# Reading a Nanobody Interface on a DUF2218 Domain, One Substitution at a Time

The target is a DUF2218 domain-containing protein from Roseicella, and the binder is a nanobody. Residues are numbered sequentially along each chain, not by an antibody scheme.

Target sequence: MPAPQSQGAQDQGAPNQEASAEARVPTAMAGRYLTQLCKHFGHRVPTGIEDGRGWIAFQGGGCTLETDGDSLVMRIAAEDAASLARLEEVAASHLQRFAFRETLQIAWQPVG

Starting nanobody: QVQLVESGGGSAQPGGSLRLSCAVSGSGIRIYIMGWFRQAPGKQRELVARIDTGNGITNYADSVKGRFTISRDNGWNTVYLQSNSLKPEDSAVYYCNVLVFNKDIFRFERYWGQGTQVTVSS

Backbone model:
């Protein structure tokens, strides 16, 4: 858990990006998986889909989902490194479960 | 632009109480998580309490459970930390923190307050 969270006050009005990550997942089914993830989690937490883009307000963080060509792009912003790691696993494991007909390559890269 | 205005810090005797407040403002955002973190000298910043707006679930650090209570107003614009039975080890700078969804850029963003000092004398 080496990703630092800022230990000092940040300027108000500027977002903190320290516990954030992105995964770009190649798949021709990106739009379908986006919808499945938002619908699945919408039973437990707030979610929405707007103009083909999804958002999920998890406990401890939020996840957006977008399609970019033949890729699903997931972005997580979490309250701390432990929450980020947990939400990465939650999102990835559910995506892999929905993708029962293909093998997905899910790799998270830190943002900022 | 998101602004967080913290108040309610100060000095207390052991066993005393303080109520911290954090008012959040900004256009084009929706607040999903509100919380308090603290940092004492020489220590890493730690979560004190969090409240998730979607289901109202709260979480507390073990060190404050039963003594501190997080709450919010009905509009979810202001979060409070009622800090009872204060101990010297509660002395720290307390930071308000929010997770918001910014519709204009379609991103979740995290914002911190400037911090307010809580000092509990020994």
């Amino acid at each position: 858990m080496p990703a630092p969270q800022s230990q000092g006050a940040q300027d108000q009005g500027a977002p903190n990006q320290e516990a954030s990550a992105e995964a770009r997942v190649p798949t021709a089914m990106a739009g379908r998986y986006l919808t499945q993830l938002c619908k699945h989690f919408g039973h437990r937490v707030p979610t929405g889909i707007e103009d083909g883009r999804g958002w999920i307000a998890f406990q401890g963080g939020g996840c957006t989902l977008e399609t970019d060509g033949d890729s699903l792009v997931m972005r997580i912003a979490a309250e701390d490194a432990a929450s980020l790691a947990r939400l990465e696993e939650v999102a990835a494991s559910h995506l892999q479960r929905f993708a029962f007909r293909e093998t997905l390559q899910i790799a998270w890269q830190p943002v900022g | 632009q998101v602004q967080l205005v913290e108040s309610g810090g100060g000095s207390a005797q052991p066993g005393g109480s303080l109520r911290l407040s954090c008012a959040v403002s900004g256009s084009g955002i929706r607040i999903y998580i509100m919380g308090w973190f603290r940092q004492a000298p020489g220590k890493q910043r730690e979560l004190v309490a969090r409240i998730d707006t979607g289901n109202g679930i709260t979480n507390y650090a073990d060190s404050v459970k039963g003594r501190f209570t997080i709450s919010r107003d009905n509009g979810w614009n202001t979060v409070y930390l009622q800090s009872n039975s204060l101990k010297p080890e509660d002395s720290a700078v307390y930071y308000c923190n929010v997770l918001v969804f910014n519709k204009d850029i379609f991103r979740f963003e995290r914002y911190w307050g400037q911090g307010t000092q809580v000092t509990v004398s020994s």

The site poses a mixed chemical problem. Its center is a set of strands where the target's Trp55, Ile56, Ala57, Cys63 and Thr64 offer a largely nonpolar surface, interrupted by glycines that have no side chains to grip. Charge surrounds this patch: Glu50, Glu66 and Glu79 are acidic, while Arg53 and Arg75 are basic. Flexible N-terminal loops border the strands. A binder has to cover the nonpolar surface without burying unpaired charge. The structures and binding effects described here are all computed predictions; none has been measured, and whether any design binds is unknown.

Each trial is compared with the baseline, the best design so far, which at first is the starting nanobody.

## Trial 1: Phenylalanine in place of Leu99

Leu99 lies in the binder's CDR3 and packs against the target's Gly61 and Ala77. The substitution exchanges a branched aliphatic side chain for a larger aromatic one.

For the Phe99 variant, we'd expect binding to be weaker than the baseline's, so the baseline stays. Phe99 keeps Gly61 but loses Ala77. The modelled pose shifts, and binder residues Glu109, Arg110 and Tyr111 lose contacts with the target's Pro15, Asn16 and Gly13. The larger ring probably does not fit here without disturbing its neighbors.

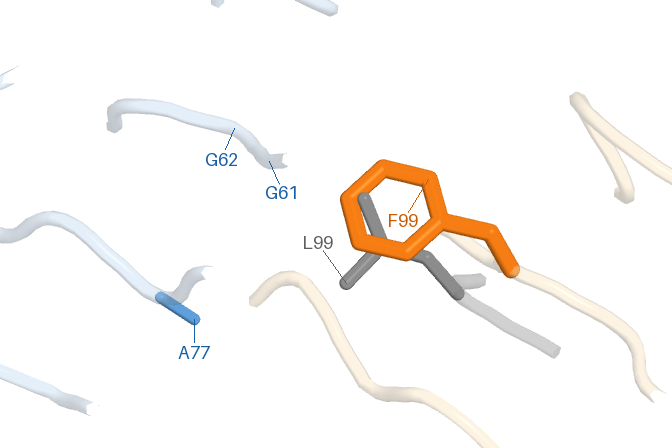
Close-up of phenylalanine in place of Leu99 near the target's Gly61, Gly62 and Ala77, with the old side chain gray, the new one orange and the target blue. These views use one predicted model apiece and draw its polar contacts as dashes; the text counts only contacts that most of the models share.

## Trial 2: Phenylalanine in place of Ile33

Ile33, in CDR1, packs on the target's Gly60 and Gly61. Phenylalanine is also nonpolar, but bulkier and flat.

The predicted consequence of the substitution is preserved binding, and the baseline is unchanged. Phe33 packs on Phe58 and Gln59 instead of the two glycines. One set of nonpolar contacts appears to stand in for the other.

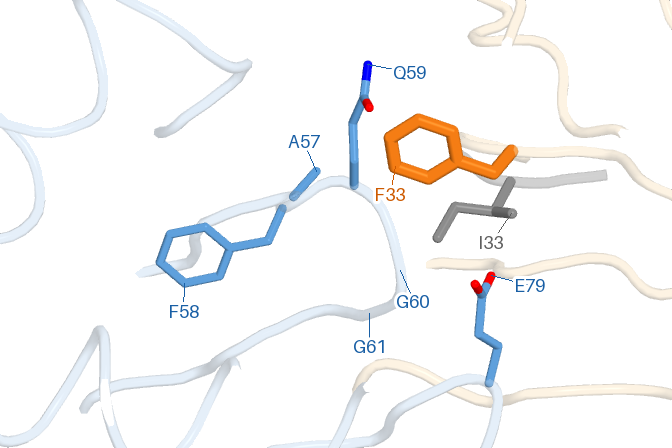
Close-up of phenylalanine in place of Ile33, with the target's Ala57, Phe58, Gln59, Gly60, Gly61 and Glu79.

## Trial 3: Tyrosine in place of Phe101

Phe101, in CDR3, packs on the target's Trp55. Tyrosine keeps the aromatic ring and adds a polar hydroxyl.

Per the model, binding after this substitution moves downward relative to the baseline, which is kept. Tyr101 still packs on Trp55, but the binder's Phe106 loses its own contact with that tryptophan. The added hydroxyl may be unwelcome in this nonpolar cluster.

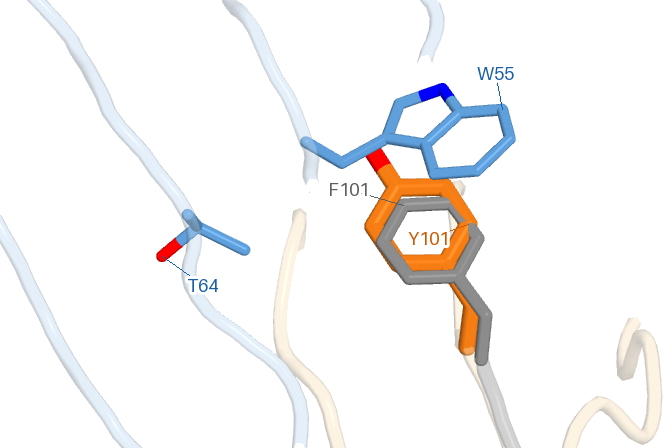
Close-up of tyrosine in place of Phe101, with the target's Trp55 and Thr64.

## Trial 4: Arginine in place of Asn55 and asparagine in place of Tyr111

Asn55, in CDR2, makes only marginal contact with the target's Arg44 and Gln59. Tyr111, in CDR3, packs on Gly13, Ala14 and Pro15 in the N-terminal loop.

Taken as a pair, these substitutions may well leave the nanobody binding as tightly as the baseline, by prediction; the baseline stays. Arg55 is still only marginally near Arg44, and Asn111 holds no lasting contact. The pose shifts, and Glu109 and Arg110 lose their contacts with Pro15 and Asn16. The loop contacts seem to contribute little, though the paired change cannot separate the two effects.

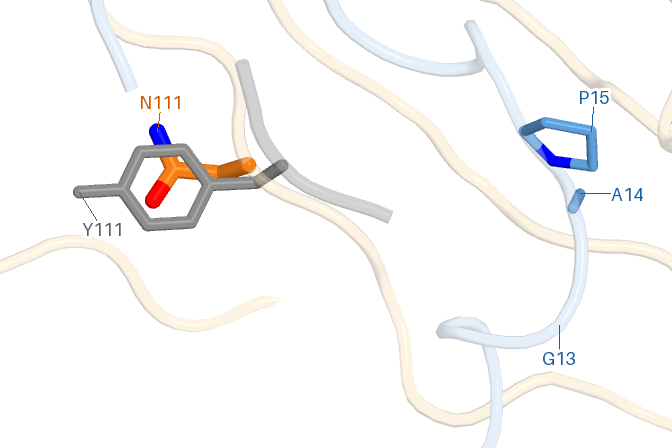
Close-up of asparagine in place of Tyr111, with the target's Gly13, Ala14 and Pro15.

## Trial 5: Glutamate in place of Tyr111

The same tyrosine, with its packing on Gly13, Ala14 and Pro15, is now replaced singly by an acidic residue.

Next to the baseline, the Glu111 variant is predicted to bind the target equally well, and the baseline stands. Glu111 makes no stable contact. The pose shifts again, with losses at Glu109, Arg110 and Trp112 against Pro15 and Asn16. This single change supports the inference that the tyrosine's loop packing is dispensable.

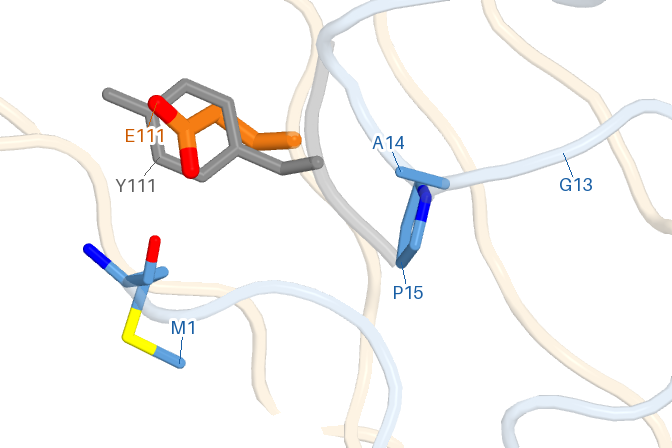
Close-up of glutamate in place of Tyr111, with the target's Met1, Gly13, Ala14 and Pro15.

## Trial 6: Serine in place of Phe106

Phe106, in CDR3, packs on the target's Arg53, Gly54, Trp55 and Thr64. Serine is small and polar.

For the Ser106 variant, we'd expect binding to be far weaker than the baseline's, and the baseline remains. The model does not place Ser106 reliably, so its contacts cannot be read. The likely reason is the loss of a large aromatic surface that serine cannot replace.

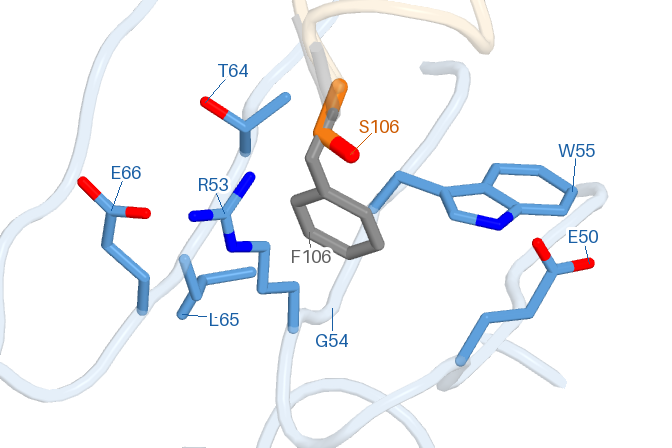
Close-up of serine in place of Phe106, with the target's Glu50, Arg53, Gly54, Trp55, Thr64, Leu65 and Glu66.

## Trial 7: Leucine in place of Asp52

Asp52, in CDR2, packs on the target's Gln59. Leucine removes its negative charge.

The predicted consequence of leucine at this position is preserved binding, with no change of baseline. Leu52 also packs on Gln59. The charge of Asp52 therefore seems to matter little.

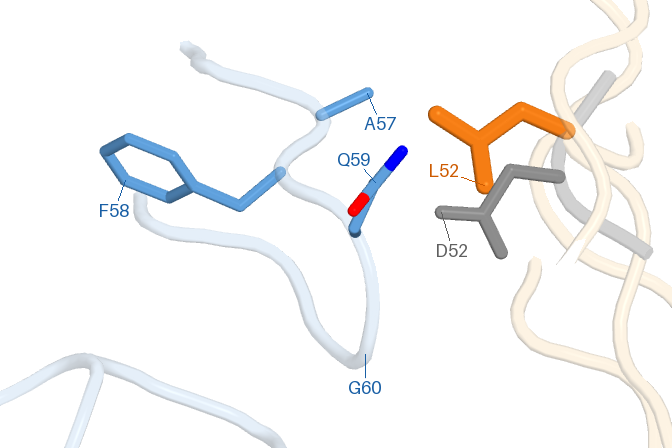
Close-up of leucine in place of Asp52, with the target's Ala57, Phe58, Gln59 and Gly60.

## Trial 8: Lysine in place of Asp52

The same aspartate, still packed on Gln59 in the baseline, now gives way to a residue of opposite charge.

Per the model, binding after this substitution moves neither up nor down relative to the baseline, which stays. Lys52 comes only marginally close to Gln59. Even charge reversal is tolerated, which suggests a peripheral position.

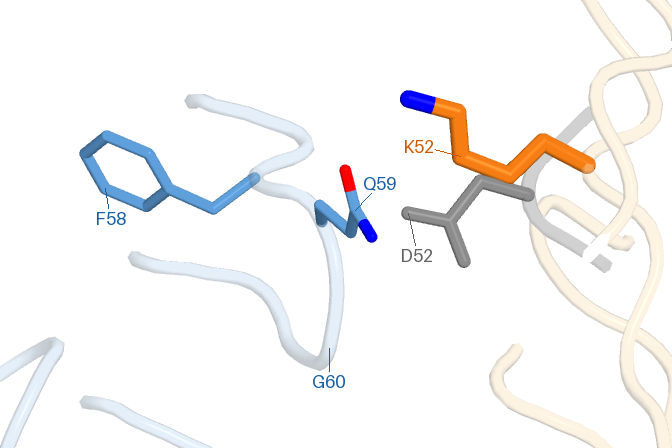
Close-up of lysine in place of Asp52, with the target's Phe58, Gln59 and Gly60.

## Trial 9: Arginine in place of Lys103 and phenylalanine in place of Arg110

Both positions are in CDR3. Lys103 has no steady target contact. Arg110 packs on the target's Ala78 and Glu79, its side chain hydrogen-bonds to the backbone of Glu79, and its backbone pairs with that of Asn16.

Taken together, the two substitutions may well make the nanobody bind more tightly than the baseline, by prediction, and this variant becomes the new baseline. Arg103 forms a salt bridge with Glu50, while Phe110 packs on Gly61, Ala77, Ala78 and Glu79. The pose shifts: Arg45 and Trp112 gain contacts with Gln17 and Glu18, while Glu109 and Tyr111 lose loop packing. Charge pairing and added nonpolar contact are both plausible causes, but their shares are unresolved.

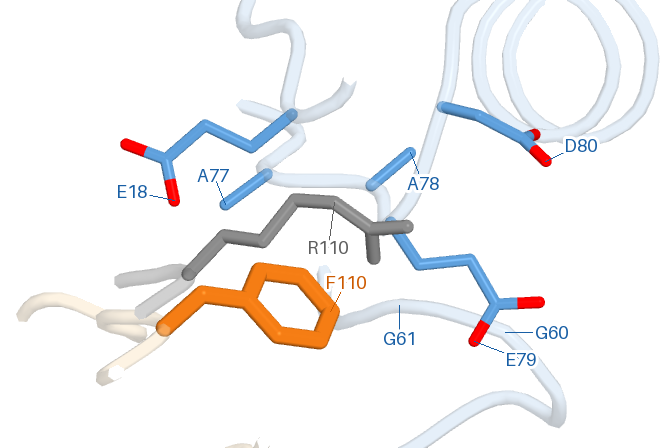
Close-up of phenylalanine in place of Arg110, with the target's Glu18, Gly60, Gly61, Ala77, Ala78, Glu79 and Asp80.

## Trial 10: Phenylalanine in place of Leu99

This substitution returns on the new baseline, which carries Arg103 and Phe110. Here Leu99 packs on Gly61 alone.

Next to the baseline, the Phe99 variant is predicted to bind the target better, and it becomes the baseline. Phe99 still packs on Gly61. The pose shifts, and Tyr32, Ile33 and Phe37 lose contacts with Trp55, Gly60 and Glu79, respectively. The listed contacts do not explain the gain; the contrast with Trial 1 suggests that the effect depends on the surrounding residues.

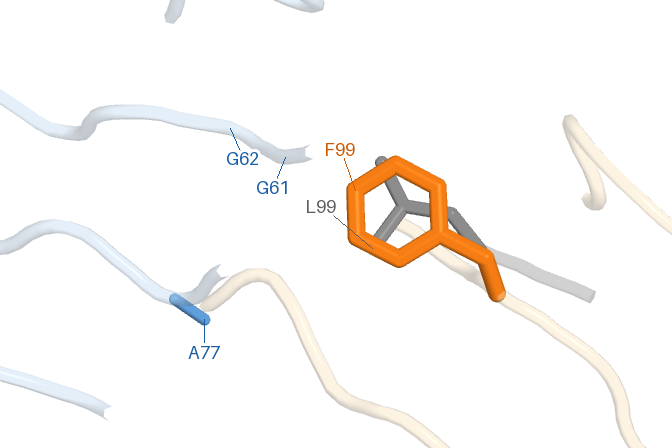
Close-up of phenylalanine in place of Leu99 in the later baseline, with the target's Gly61, Gly62 and Ala77.

## Trial 11: Glutamate in place of Asp104 and methionine in place of Glu109

Neither CDR3 residue has a steady target contact in the current baseline. The first substitution keeps the negative charge; the second removes one.

For the Glu104/Met109 variant, we'd expect binding to be on par with the baseline's, and the baseline is retained. Neither new side chain gains a steady contact. The pose shifts, with Phe106 gaining Glu50 and Tyr32 losing Pro46. The result is consistent with both positions lying outside the working interface.

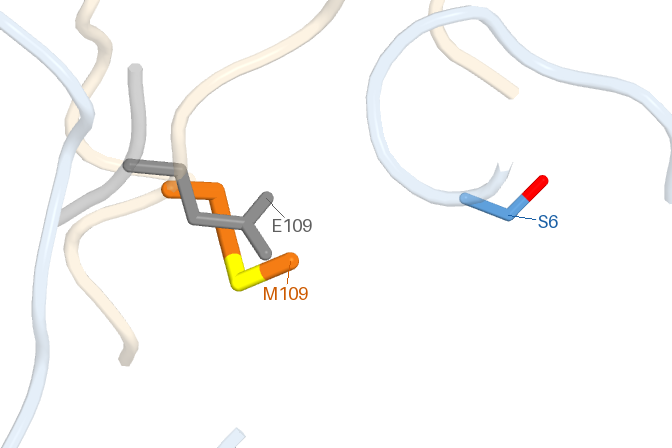
Close-up of methionine in place of Glu109, with the target's Ser6.

## Trial 12: Glycine in place of Phe108 and threonine in place of Tyr111

Phe108, in CDR3, packs on Trp55, Ile56, Ala57, Gly62, Cys63 and Thr64 of the target. Tyr111 now only brushes Gln7.

The predicted consequence of this pair is severely weakened binding, so the baseline holds. Neither new residue is placed reliably. Loss of the broad aromatic contact at position 108 is the likelier cause, although the pair does not isolate it.

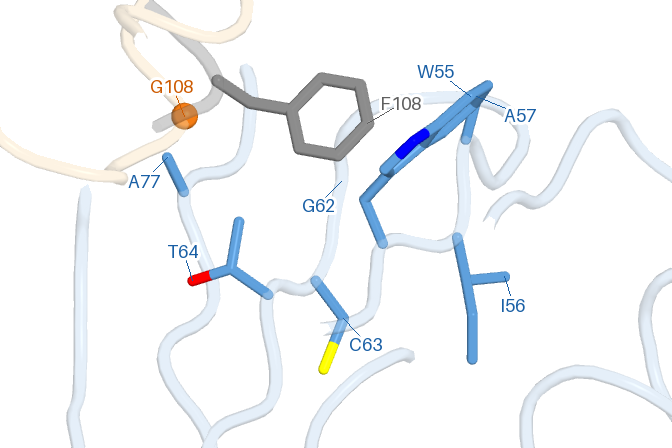
Close-up of glycine in place of Phe108, with the target's Trp55, Ile56, Ala57, Gly62, Cys63, Thr64 and Ala77.

## Trial 13: Phenylalanine in place of Tyr32

Tyr32, in CDR1, packs on the target's Pro46 and Ala57. The substitution removes only the hydroxyl.

Per the model, binding after this substitution moves upward relative to the baseline, and the Phe32 variant takes over as baseline. Phe32 keeps Pro46 and Ala57 and adds Trp55. A fully nonpolar ring probably suits these neighbors better.

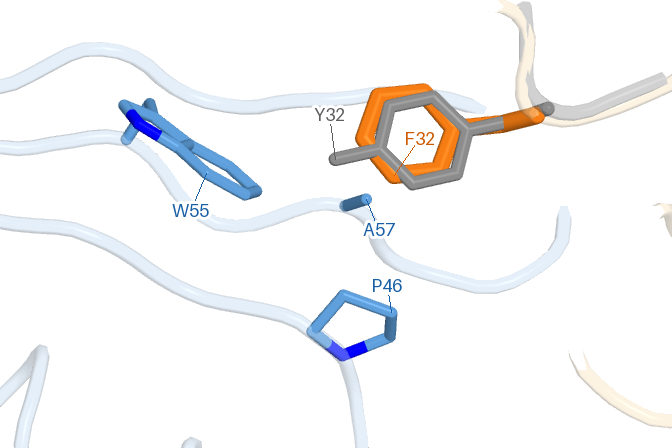
Close-up of phenylalanine in place of Tyr32, with the target's Pro46, Trp55 and Ala57.

## Trial 14: Glutamine in place of Phe108

Phe108 still packs on the target's Trp55, Ile56, Ala57, Gly62, Cys63 and Thr64. Glutamine offers polar groups instead of a ring.

Taken alone, the Gln108 variant may well bind the target less tightly than the baseline, by prediction, and the baseline remains. The side chain of Gln108 hydrogen-bonds to the backbone of Ile56 and Cys63 and packs on Gly62 and Thr64. The pose shifts: Arg30 and Phe99 gain contacts, while Phe32 loses Pro46 and Phe106 loses Trp55. The new hydrogen bonds apparently do not repay the lost nonpolar packing.

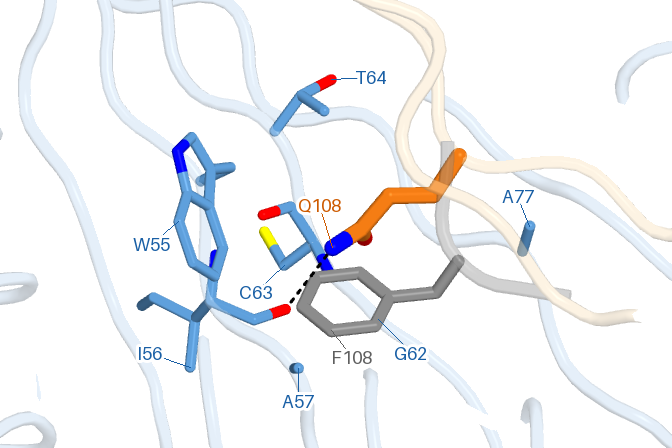
Close-up of glutamine in place of Phe108, with the target's Trp55, Ile56, Ala57, Gly62, Cys63, Thr64 and Ala77.

## Trial 15: Serine in place of Arg103 and asparagine in place of Tyr111

Arg103 forms a salt bridge with the target's Glu50, and Tyr111 packs on Gly8. Both replacements are smaller, and serine carries no charge.

Next to the baseline, the Ser103/Asn111 variant is predicted to bind the target equally well, and the baseline is unchanged. Ser103 makes only slight contact with Glu50, Asn111 has no steady partner, and the pose shifts. The salt bridge may add little here, though the paired change leaves some doubt.

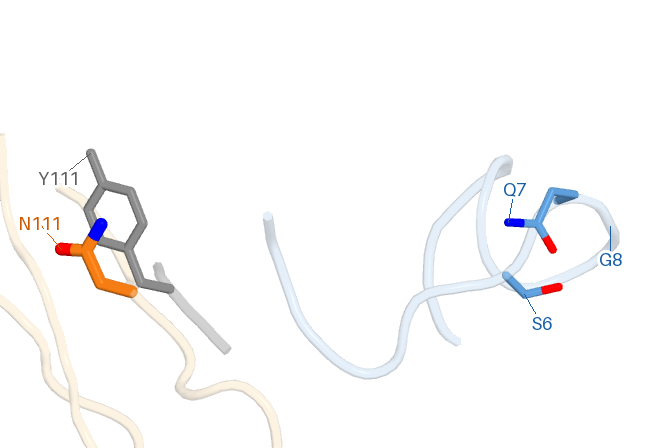
Close-up of asparagine in place of Tyr111, with the target's Ser6, Gln7 and Gly8.

## Trial 16: Glutamate in place of Phe101

Phe101 again packs on the target's Trp55. Glutamate replaces its ring with a charged, flexible chain.

For the Glu101 variant, we'd expect binding to be weaker than the baseline's, which therefore stays. Glu101 still touches Trp55, but the pose shifts. Arg30 gains Trp55 and a salt bridge with Glu50, and Trp112 packs on Glu18. Against this, Arg103 loses its salt bridge with Glu50, Phe32 loses Pro46 and Phe106 loses Trp55. A negative charge is probably a poor match for the nonpolar face of the tryptophan.

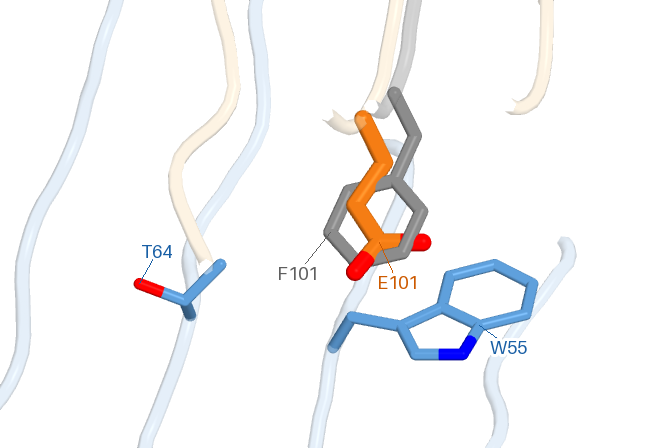
Close-up of glutamate in place of Phe101, with the target's Trp55 and Thr64.

## Trial 17: Valine in place of Phe32

Phe32 packs on the target's Pro46, Trp55 and Ala57. Valine stays nonpolar but is much smaller and has no ring.

The predicted consequence of valine here is severely weakened binding, and the baseline is kept. Val32 retains only Ala57. The pose shifts, and new contacts from Arg30 to Trp55 and from Phe99 to Gly62 do not compensate. Hydrophobicity alone seems insufficient; aromatic size is the likely missing element.

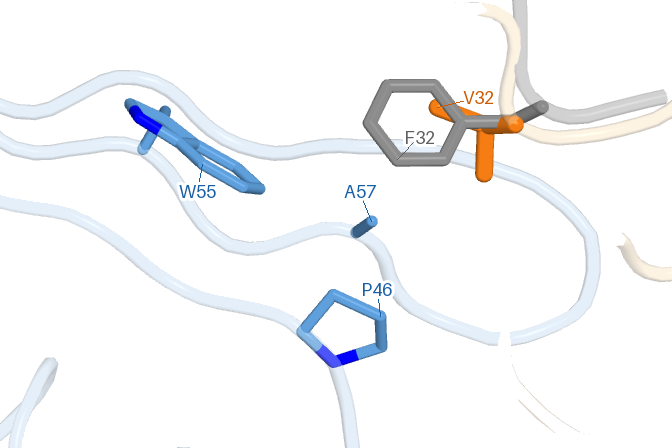
Close-up of valine in place of Phe32, with the target's Pro46, Trp55 and Ala57.

## The Best Design

The best design is the Trial 13 variant, which carries Phe32, Phe99, Arg103 and Phe110. It is predicted to bind far better than the starting nanobody, and its modelled interface is confident.

Final nanobody: QVQLVESGGGSAQPGGSLRLSCAVSGSGIRIFIMGWFRQAPGKQRELVARIDTGNGITNYADSVKGRFTISRDNGWNTVYLQSNSLKPEDSAVYYCNVFVFNRDIFRFEFYWGQGTQVTVSS

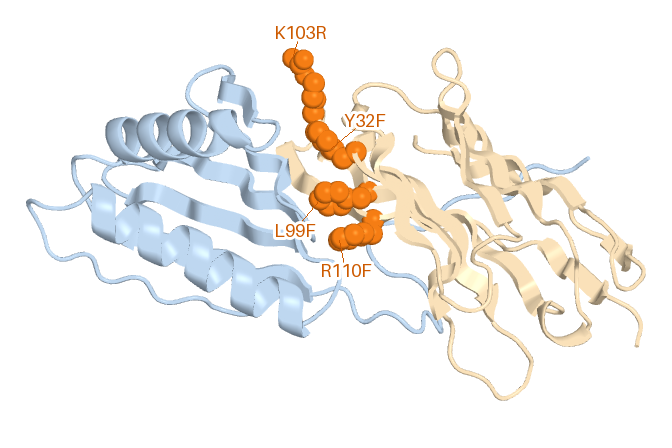
The whole final complex, with the target pale blue, the binder pale orange, and the side chains that differ from the start shown as orange spheres.

## What This Target Wants from a Binder

The predictions favor an aromatic cluster over the target's central strands. Binder positions 32, 101, 106 and 108 carry it, and phenylalanine is the best residue tried at each. Trp55 is their shared partner. Position 32 needs a ring, preferably without a hydroxyl; position 101 also does worse with tyrosine, and worse with glutamate. Serine at 106 is very costly, and at 108 glutamine's hydrogen bonds do not make up for the lost ring.

Phenylalanine at 99 is favored only once Arg103 and Phe110 are present, so it is best judged in that setting. Phe110 fits the surface around Ala77 and Ala78, but it arrives together with Arg103, and its separate value is unknown. Arg103 suits Glu50 by charge, yet its loss alongside Tyr111 costs nothing in the model. In the final design, Arg50 and Arg107 pair with Glu79 and Glu66, but neither position is varied, so their importance is untested.

Positions 52 and 111 tolerate diverse side chains, and Ile33 can become phenylalanine without a predicted cost. These places leave room to adjust other properties. What the predictions advise against is putting small, polar or charged residues into the aromatic cluster, or counting contacts as if each were worth the same.